An Antibody Fv Against the CRISPR Protein Cas8c/Csd1, Round by Round

The target is Cas8c/Csd1, a type I-C CRISPR-associated protein from Prevotellaceae; the chain shown may be only one of its domains.

Target sequence: MNKKIKIMLDESNTNQGYLCGRLFAVLDRIQELAKEKSSIHERYMNAASATPASVFPTILNLSSHHMEKLEGKKNIYEKIKQEIIDKIPAAGFPAHLDLLDQGRFFIGYYHQRQDFFTKKEKENKK

Starting antibody, heavy and light variable domains: VH: DVKLVESGGGLVKLGGSLKLSCAASGFLIDQFNLSWVRQTPEKRLELVAVIEVVDGKIYYPDTVKGRFTISRDNAQNTLYLQMSSLKSEDTALYYCARGRPILSNILAYWGQGTTLTVSS VL: DVVMTQTPLSLPVSLGDQASISCRSSQSLLDDLGDTLLHWYLQKPGQSPKLLIYKVSNRASGVPDRFSGSGSGTDFTLKISRVEAEDLGVYFCSQDHKLPLTFGGGTKLEIK

Predicted starting complex, target first:
Amino acid sequence: MNKKIKIMLDESNTNQGYLCGRLFAVLDRIQELAKEKSSIHERYMNAASATPASVFPTILNLSSHHMEKLEGKKNIYEKIKQEIIDKIPAAGFPAHLDLLDQGRFFIGYYHQRQDFFTKKEKENKK
Amino acid sequence: DVKLVESGGGLVKLGGSLKLSCAASGFLIDQFNLSWVRQTPEKRLELVAVIEVVDGKIYYPDTVKGRFTISRDNAQNTLYLQMSSLKSEDTALYYCARGRPILSNILAYWGQGTTLTVSS
Amino acid sequence: DVVMTQTPLSLPVSLGDQASISCRSSQSLLDDLGDTLLHWYLQKPGQSPKLLIYKVSNRASGVPDRFSGSGSGTDFTLKISRVEAEDLGVYFCSQDHKLPLTFGGGTKLEIK
């Protein structure tokens, strides 16, 4: 018997790699919606997946400026960002992700990005 | 374990200067909003300064603006409060405090405090 | 500045009593995301303040469920369902909706 597992965003997952990947997807999406030419994922994704503490303060700062350009969508993405940030532990971003958690970073990134387009597809149908 | 330890308090004359330190462990100080909060002899709590992650934004209330400077040394993982032109009203127990979660000013972590006494 | 007003200033109790502390803000603490940015701190004798309740009703880590917060708009209440000796100290409400962060004047919970 072959059961297909539906790939869906796991909003309750507290793994640090997964959370960092989700957050990166949100920040990259905010930049896309702000219509910036540069790409956070092209510049920062490898470092964010390996050494999150060295990168996330920088991309959070960039994102705050991109967010000011998101008129009608600002609160939606700010709320998603806050929900992810609330799950980051007391020690903050990890200095380093091991290879397994780097893999979970990319899973979290993919899951969160897919969720943005799944919701957009439903809205377009209406 | 998140830990904050203040030091550098003491007795200072009116108009004098003093620098307070807050040694942080268990987190990197450039990842969180950090505050100095003082407790007056009347036991009131007052914000003195905050430095935020976003843009390194700094806020001072009018009571200390122009006299106090918050800063941090990321290599030493230490927060500072440089105080000058001290007044009798600045006599207080000074706490270092950290927000939780990231980007928040909900002060979930406090040090033990260090006392400043300003005398004539 | 947002003014935070606490009542009562002193609350004498017997152990096992219910205790109730009020806090009022001079303006709404509701932010753009629907959160109400009202927090409660406990300062036990000889200690630094500790976060007790955040965003009106959420208990901080390690805070027993006999502590509860409620309220909306500008009127807030902290309740202790059954006071224990370890609950004695000074309670402060606080807001971080507008800078500067401001605190209430405190309520001392003490034994009758």

Residues are numbered sequentially along each chain. Nobody has measured binding here: the structures and the effects of every substitution are computed by a structure prediction model.

The site combines helices with a short loop. The helices offer a greasy patch around Leu60 and Ile85, with polar and charged residues nearby: Asn61, His65, Asn75, Glu78, Lys79, Gln82 and Asp86. The loop, Ala90 to Phe93, exposes small residues and backbone. In the starting model, heavy-chain CDR-H1 lies along the loop, CDR-H2 reaches Asn61, Ser64 and His65, and CDR-H3 spans Ile85 to Phe93. The light chain covers Asn75 and Glu78. Each round below is judged against the working design, the best one so far.

1. Q: Heavy-chain Tyr109, late in CDR-H3, only grazes the target's Ala90. What does Tyr109→Ser do?

A: It is predicted to be neutral, and the working design stays as it is. Ser109 has no steady contact with the target. Since the large aromatic ring was making little of its position, losing it probably costs little.

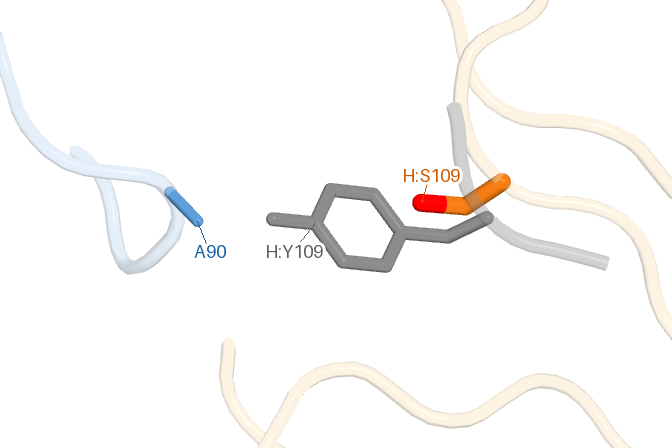
Close-up of heavy-chain Tyr109→Ser beside the target's Ala90, with the old side chain in gray, the new one in orange and the target in blue. In every panel, a dashed line is a polar contact in that particular model; the discussion ignores those that don't recur across predictions.

2. Q: Heavy-chain Ile102, in CDR-H3, rests against the target's Ile85 and Phe93. What happens with Ile102→Asn?

A: The substitution ranks far lower and is not kept. The model no longer places the antibody confidently, so no new contacts can be read. A likely reason is that a polar amide is a poor match for the greasy surface of Ile85 and Phe93.

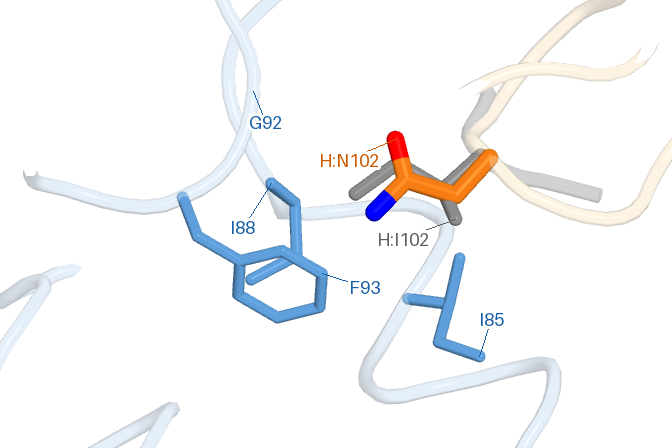
Close-up of heavy-chain Ile102→Asn near the target's Ile85, Ile88, Gly92 and Phe93.

3. Q: Heavy-chain Arg98, at the start of CDR-H3, uses its side chain to hydrogen-bond the backbone of the target's Ala90. How does Arg98→Leu fare?

A: A large predicted loss follows, and Arg98 remains. Again the model gives no trustworthy placement. Leucine cannot form a side-chain hydrogen bond, which probably leaves the loop's backbone without its partner.

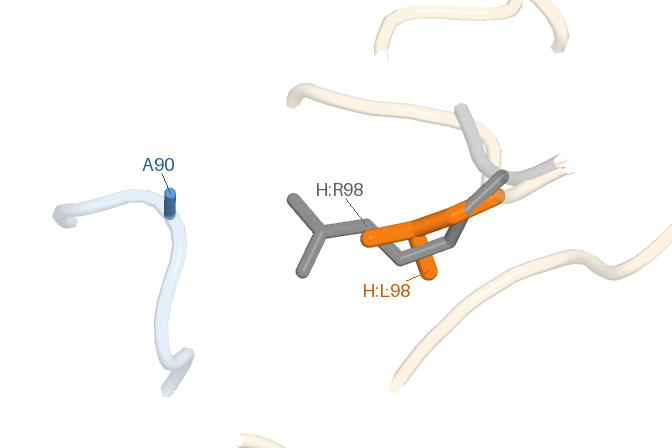
Close-up of heavy-chain Arg98→Leu beside the target's Ala90.

4. Q: Heavy-chain Gln31, in CDR-H1, lies against the target's Gly92 and Phe93, and its side chain hydrogen-bonds the backbone of Phe93. Can Gln31→Leu replace it?

A: The predicted effect is strongly negative, so Gln31 stays. The binding pose becomes too uncertain to interpret. Leucine is similar in size but has no polar group, so the lost hydrogen bond is the likeliest cause.

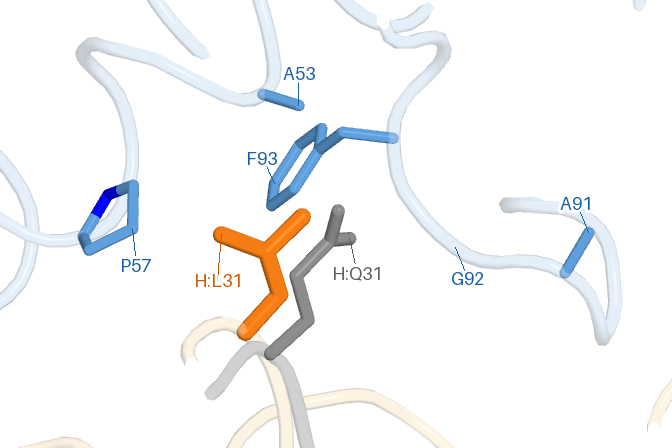
Close-up of heavy-chain Gln31→Leu near the target's Ala53, Pro57, Ala91, Gly92 and Phe93.

5. Q: Two heavy-chain residues change together, Leu28→Ala/Tyr109→Phe. Leu28, in CDR-H1, lightly brushes the target's Ala53, and Tyr109 does much the same at Ala90. What is the combined effect?

A: The pair ranks about level with the working design and is not adopted. Ala28 loses its slight contact, while Phe109 now sits firmly against Ala90. The two changes may offset each other, or neither may matter much; the pair alone cannot tell.

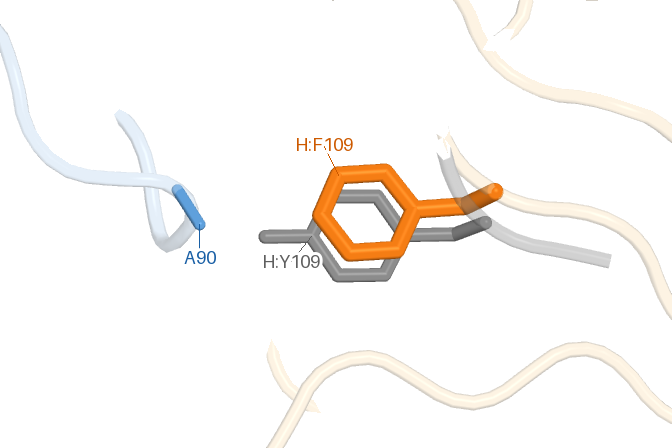
Close-up of heavy-chain Tyr109→Phe beside the target's Ala90.

6. Q: Heavy-chain Pro101, near the tip of CDR-H3, presses on the target's Ile85 and Asp86. What does Pro101→Ser change?

A: This one ranks higher, and the working design now carries Ser101. The serine hydrogen-bonds the target's Asp86, and the neighboring heavy-chain Arg100 forms a salt bridge with the same residue. Polar and positively charged partners plausibly suit an acidic side chain better than proline does.

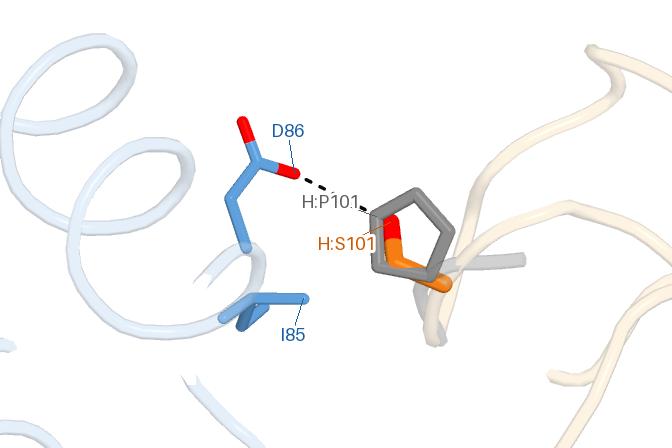
Close-up of heavy-chain Pro101→Ser near the target's Ile85 and Asp86.

7. Q: In CDR-H3, Ser101 now hydrogen-bonds the target's Asp86 and Leu103 packs against Ile85. What follows from heavy-chain Ser101→Gly/Leu103→Ile?

A: The double substitution ranks far lower, and both residues are retained. Gly101 makes no steady contact, whereas Ile103 still covers Ile85; heavy-chain Ile102 loses its own hold on Ile85. The missing serine hydrogen bond may contribute, but the pair does not separate the two changes.

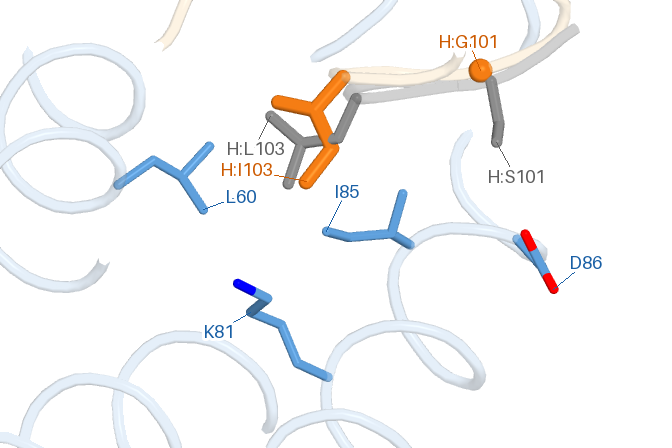
Close-up of heavy-chain Ser101→Gly/Leu103→Ile near the target's Leu60, Lys81, Ile85 and Asp86.

8. Q: Heavy-chain Tyr109→Phe returns, this time alone and with Ser101 in place. Tyr109 still only skims the target's Ala90. Does it help now?

A: It is predicted to be neutral, so Tyr109 stays. Phe109 packs against Ala90, yet the ranking hardly moves. One more contact with so small a residue is probably worth little.

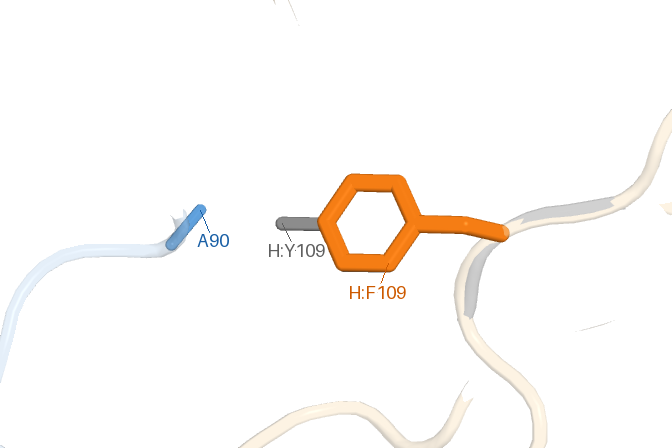
Close-up of heavy-chain Tyr109→Phe beside the target's Ala90, tested alone.

9. Q: Heavy-chain Arg100 forms a salt bridge with the target's Asp86, and Ile102 packs on Ile85, Ile88 and Phe93. What is the effect of Arg100→Tyr/Ile102→Leu?

A: A predicted loss, and neither substitution is carried forward. Tyr100 merely grazes Asp86, while Leu102 keeps all three contacts of the isoleucine. The lost charge pairing is a reasonable suspect, though the two changes were never tested apart.

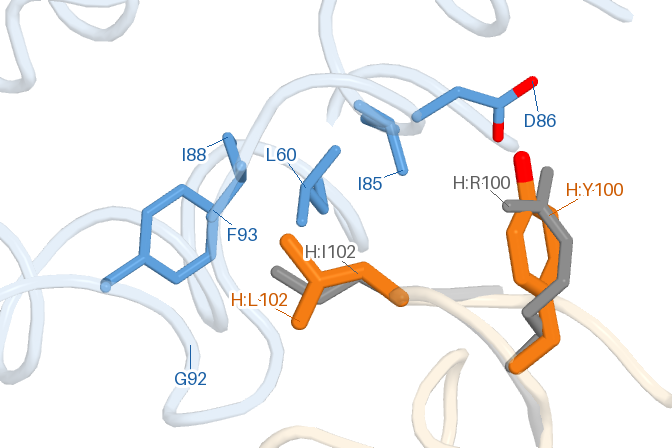
Close-up of heavy-chain Arg100→Tyr/Ile102→Leu near the target's Leu60, Ile85, Asp86, Ile88, Gly92 and Phe93.

10. Q: One substitution falls in each chain: heavy-chain Phe27→Pro in CDR-H1 and light-chain Asp32→Gln in CDR-L1. Phe27 packs on the target's Ala91; the backbone of Asp32 hydrogen-bonds Asn75. How does the pair do?

A: It ranks lower, and the working design is unchanged. Pro27 still covers Ala91, but Gln32 scarcely meets Asn75. Light-chain Lys55 gains a salt bridge with Asp86, while heavy-chain Phe32 loses Ala91 and Ser101 loses its hydrogen bond to Asp86. These losses may outweigh the gain; which substitution causes them is unresolved.

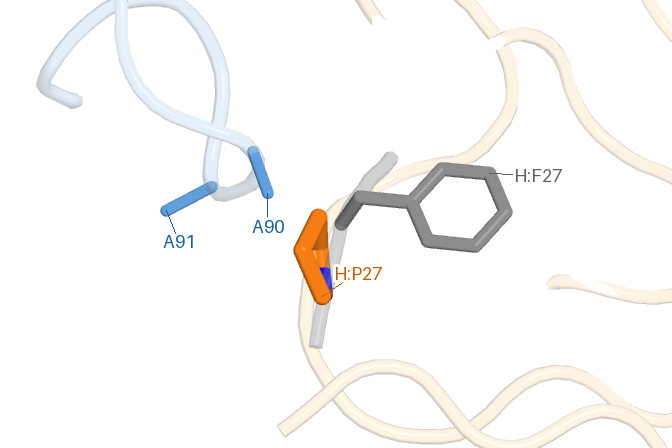
Close-up of heavy-chain Phe27→Pro near the target's Ala90 and Ala91.

11. Q: Light-chain Lys55, in CDR-L2, hydrogen-bonds the target's Gln82. What does Lys55→Leu do?

A: The predicted effect is negative, so the lysine remains. Leu55 finds no steady contact. A greasy side chain cannot replace the hydrogen bond to a polar glutamine, which probably explains the drop.

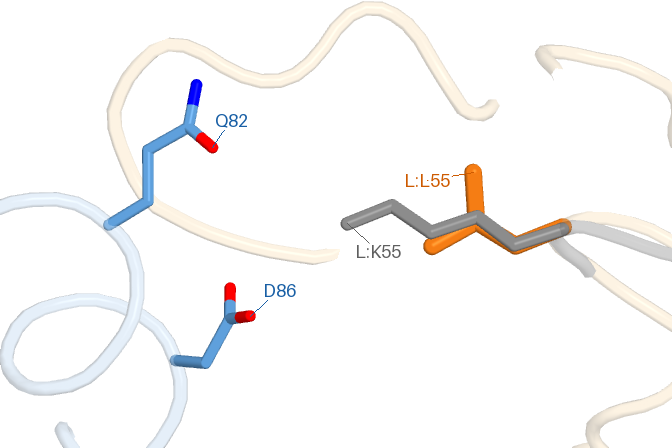
Close-up of light-chain Lys55→Leu near the target's Gln82 and Asp86.

12. Q: Light-chain Leu33, in CDR-L1, packs on the target's Asn75 and Glu78. Is Leu33→Ser tolerated?

A: It is predicted to be deleterious and is dropped. Ser33 only brushes Asn75, Glu78 and Lys79, and heavy-chain Ile102 loses its packing on Ile85. Serine is probably too small to fill the space that leucine covers.

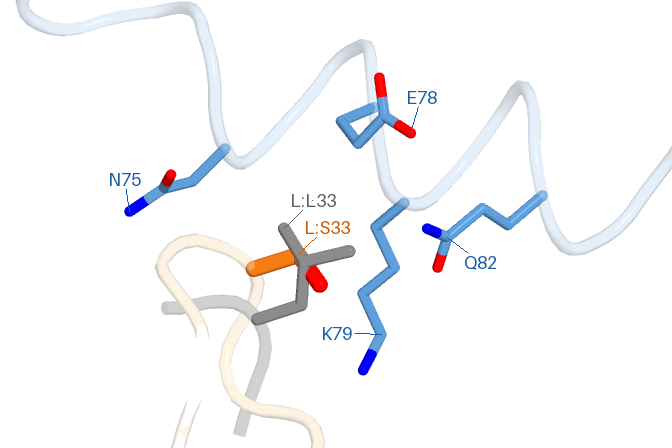
Close-up of light-chain Leu33→Ser near the target's Asn75, Glu78, Lys79 and Gln82.

13. Q: Heavy-chain Asp30, in CDR-H1, barely reaches the target's Pro57. What comes of Asp30→Asn?

A: A predicted gain, and Asn30 joins Ser101 in the working design. The contacts do not explain it: Asn30 touches Pro57 as lightly as before, and heavy-chain Ile102 even loses its packing on Ile85. The substitution removes a negative charge, but whether that is the cause remains open.

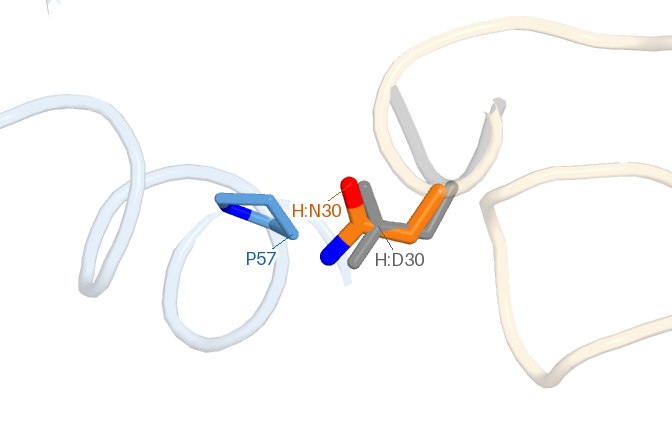
Close-up of heavy-chain Asp30→Asn beside the target's Pro57.

14. Q: Heavy-chain Phe32, in CDR-H1, packs on the target's Ala91 and Gly92. Will Phe32→Leu serve as well?

A: It ranks lower, so Phe32 stays. Leu32 has no steady contact with the target. Elsewhere, heavy-chain Ile102 packs on Ile85 again and the backbone of light-chain Leu33 hydrogen-bonds Lys79, yet neither rescues the ranking. The lost loop contact fits the result but does not prove the cause.

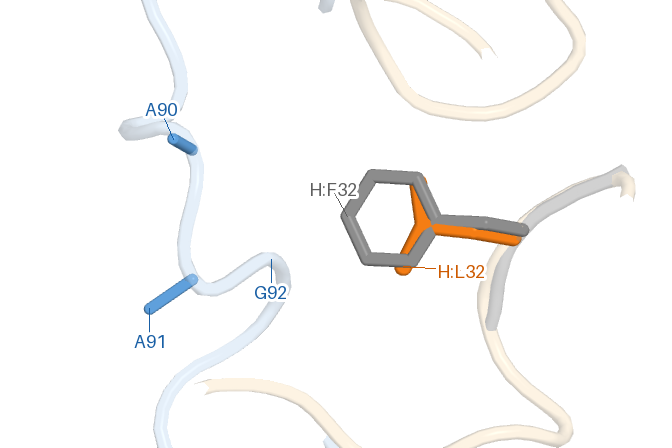
Close-up of heavy-chain Phe32→Leu near the target's Ala90, Ala91 and Gly92.

15. Q: The same phenylalanine, with the same contacts at Ala91 and Gly92, is now cut back completely: heavy-chain Phe32→Gly. What is the effect?

A: It is predicted to be neutral, and the working design keeps Phe32. Gly32 makes no steady contact, and heavy-chain Asp55 loses its hydrogen bond to Asn61. In exchange, heavy-chain Tyr109 packs on Ala90 and light-chain Lys55 hydrogen-bonds Gln82. These gains may compensate, but the contacts do not clearly show why glycine outranks leucine here.

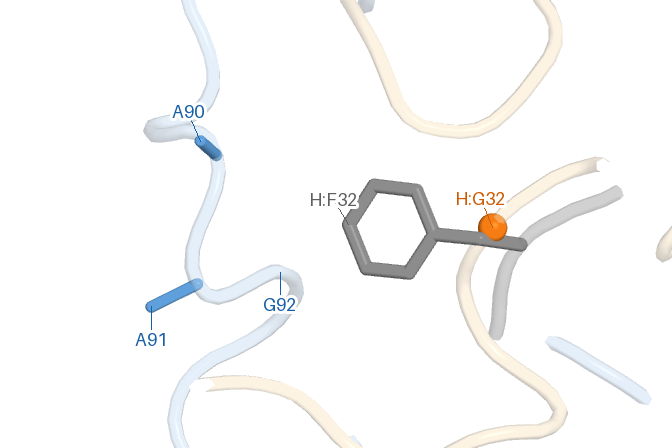
Close-up of heavy-chain Phe32→Gly near the target's Ala90, Ala91 and Gly92.

16. Q: Heavy-chain Val54, in CDR-H2, packs on the target's Ser64, and Ile102, in CDR-H3, packs on Ile88 and Phe93. What does Val54→Ile/Ile102→Pro bring?

A: The pair ranks higher, and both substitutions enter the working design. Ile54 reaches Asn61 as well as Ser64. Pro102 covers Ile85 and Phe93, and heavy-chain Ser101 also packs on Ile85. Both new side chains stay nonpolar and keep good contact, which probably helps, but the credit cannot be divided between them.

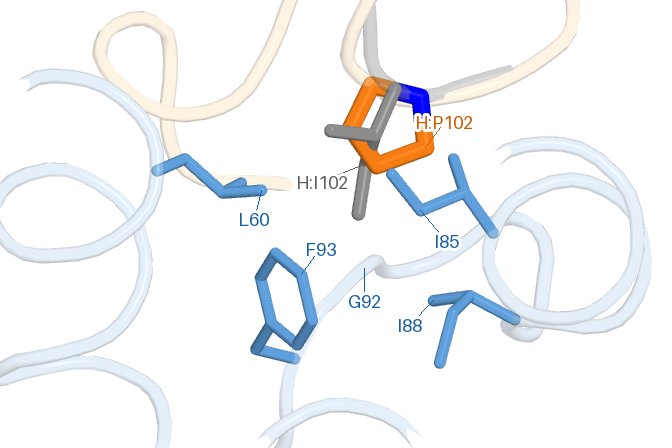
Close-up of heavy-chain Ile102→Pro near the target's Leu60, Ile85, Ile88, Gly92 and Phe93.

17. Q: Light-chain Asp35, in CDR-L1, forms a salt bridge with the target's Lys79. What happens with Asp35→Asn?

A: The ranking stays about the same, and Asp35 is kept. Asn35 gives up the salt bridge but hydrogen-bonds Gln82. One polar contact seems to stand in for another.

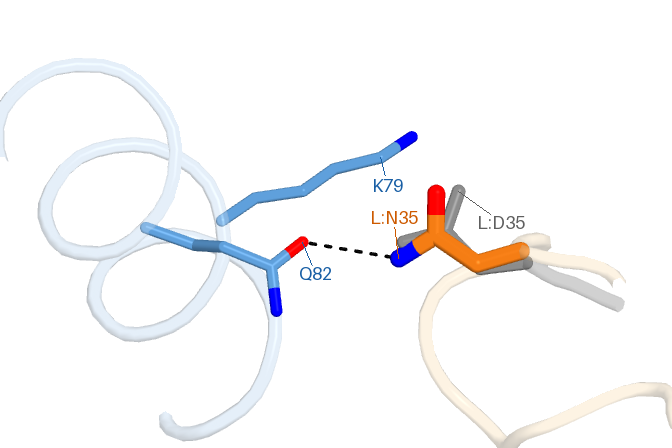
Close-up of light-chain Asp35→Asn near the target's Lys79 and Gln82.

The best design overall is therefore the one set in round 16. It differs from the start by heavy-chain Asp30→Asn/Val54→Ile/Pro101→Ser/Ile102→Pro and is predicted to rank far higher.

Final antibody, heavy and light variable domains: VH: DVKLVESGGGLVKLGGSLKLSCAASGFLINQFNLSWVRQTPEKRLELVAVIEVIDGKIYYPDTVKGRFTISRDNAQNTLYLQMSSLKSEDTALYYCARGRSPLSNILAYWGQGTTLTVSS VL: DVVMTQTPLSLPVSLGDQASISCRSSQSLLDDLGDTLLHWYLQKPGQSPKLLIYKVSNRASGVPDRFSGSGSGTDFTLKISRVEAEDLGVYFCSQDHKLPLTFGGGTKLEIK

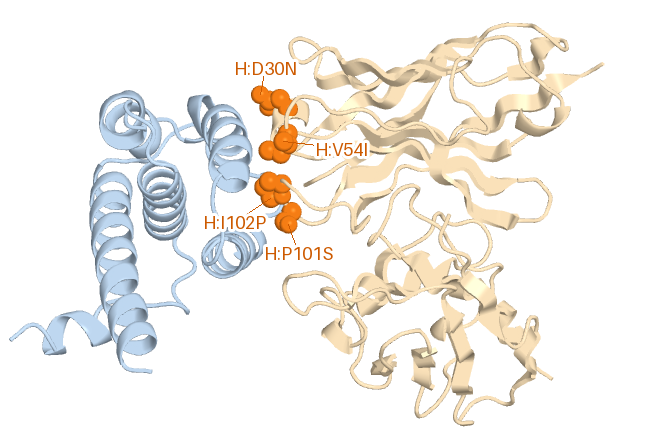
The whole final complex, with the target in pale blue, the antibody in pale orange and the side chains that differ from the start as orange spheres.

What does this target want from a binder? The predictions favor polar side chains facing the loop: heavy-chain Arg98 and Gln31 hydrogen-bond the backbone of Ala90 and Phe93, and leucine at either position brings a large predicted loss. Around Ile85 and Phe93 they favor a nonpolar residue at heavy-chain 102. Asparagine there ranks far lower, while proline appears in a pair that ranks higher.

Beside that patch, Asp86 calls for a polar or positive partner. Serine at heavy-chain 101 is favored over proline, and Arg100 supplies a salt bridge; the cases against Gly101 and Tyr100 are weaker, because each was tested alongside another change. On the light chain, the predictions favor a bulky, greasy Leu33 over Asn75 and Glu78, and a Lys55 able to hydrogen-bond Gln82.

Other positions are looser. Heavy-chain 109 accepts serine or phenylalanine, and light-chain 35 accepts aspartate or asparagine. Heavy-chain 32 gives no simple rule, since leucine ranks lower but glycine does not. Asparagine is favored at heavy-chain 30 for reasons the contacts do not reveal. Above all, avoid placing a polar side chain against the greasy patch, or a greasy one where the target's backbone or polar groups need a hydrogen bond.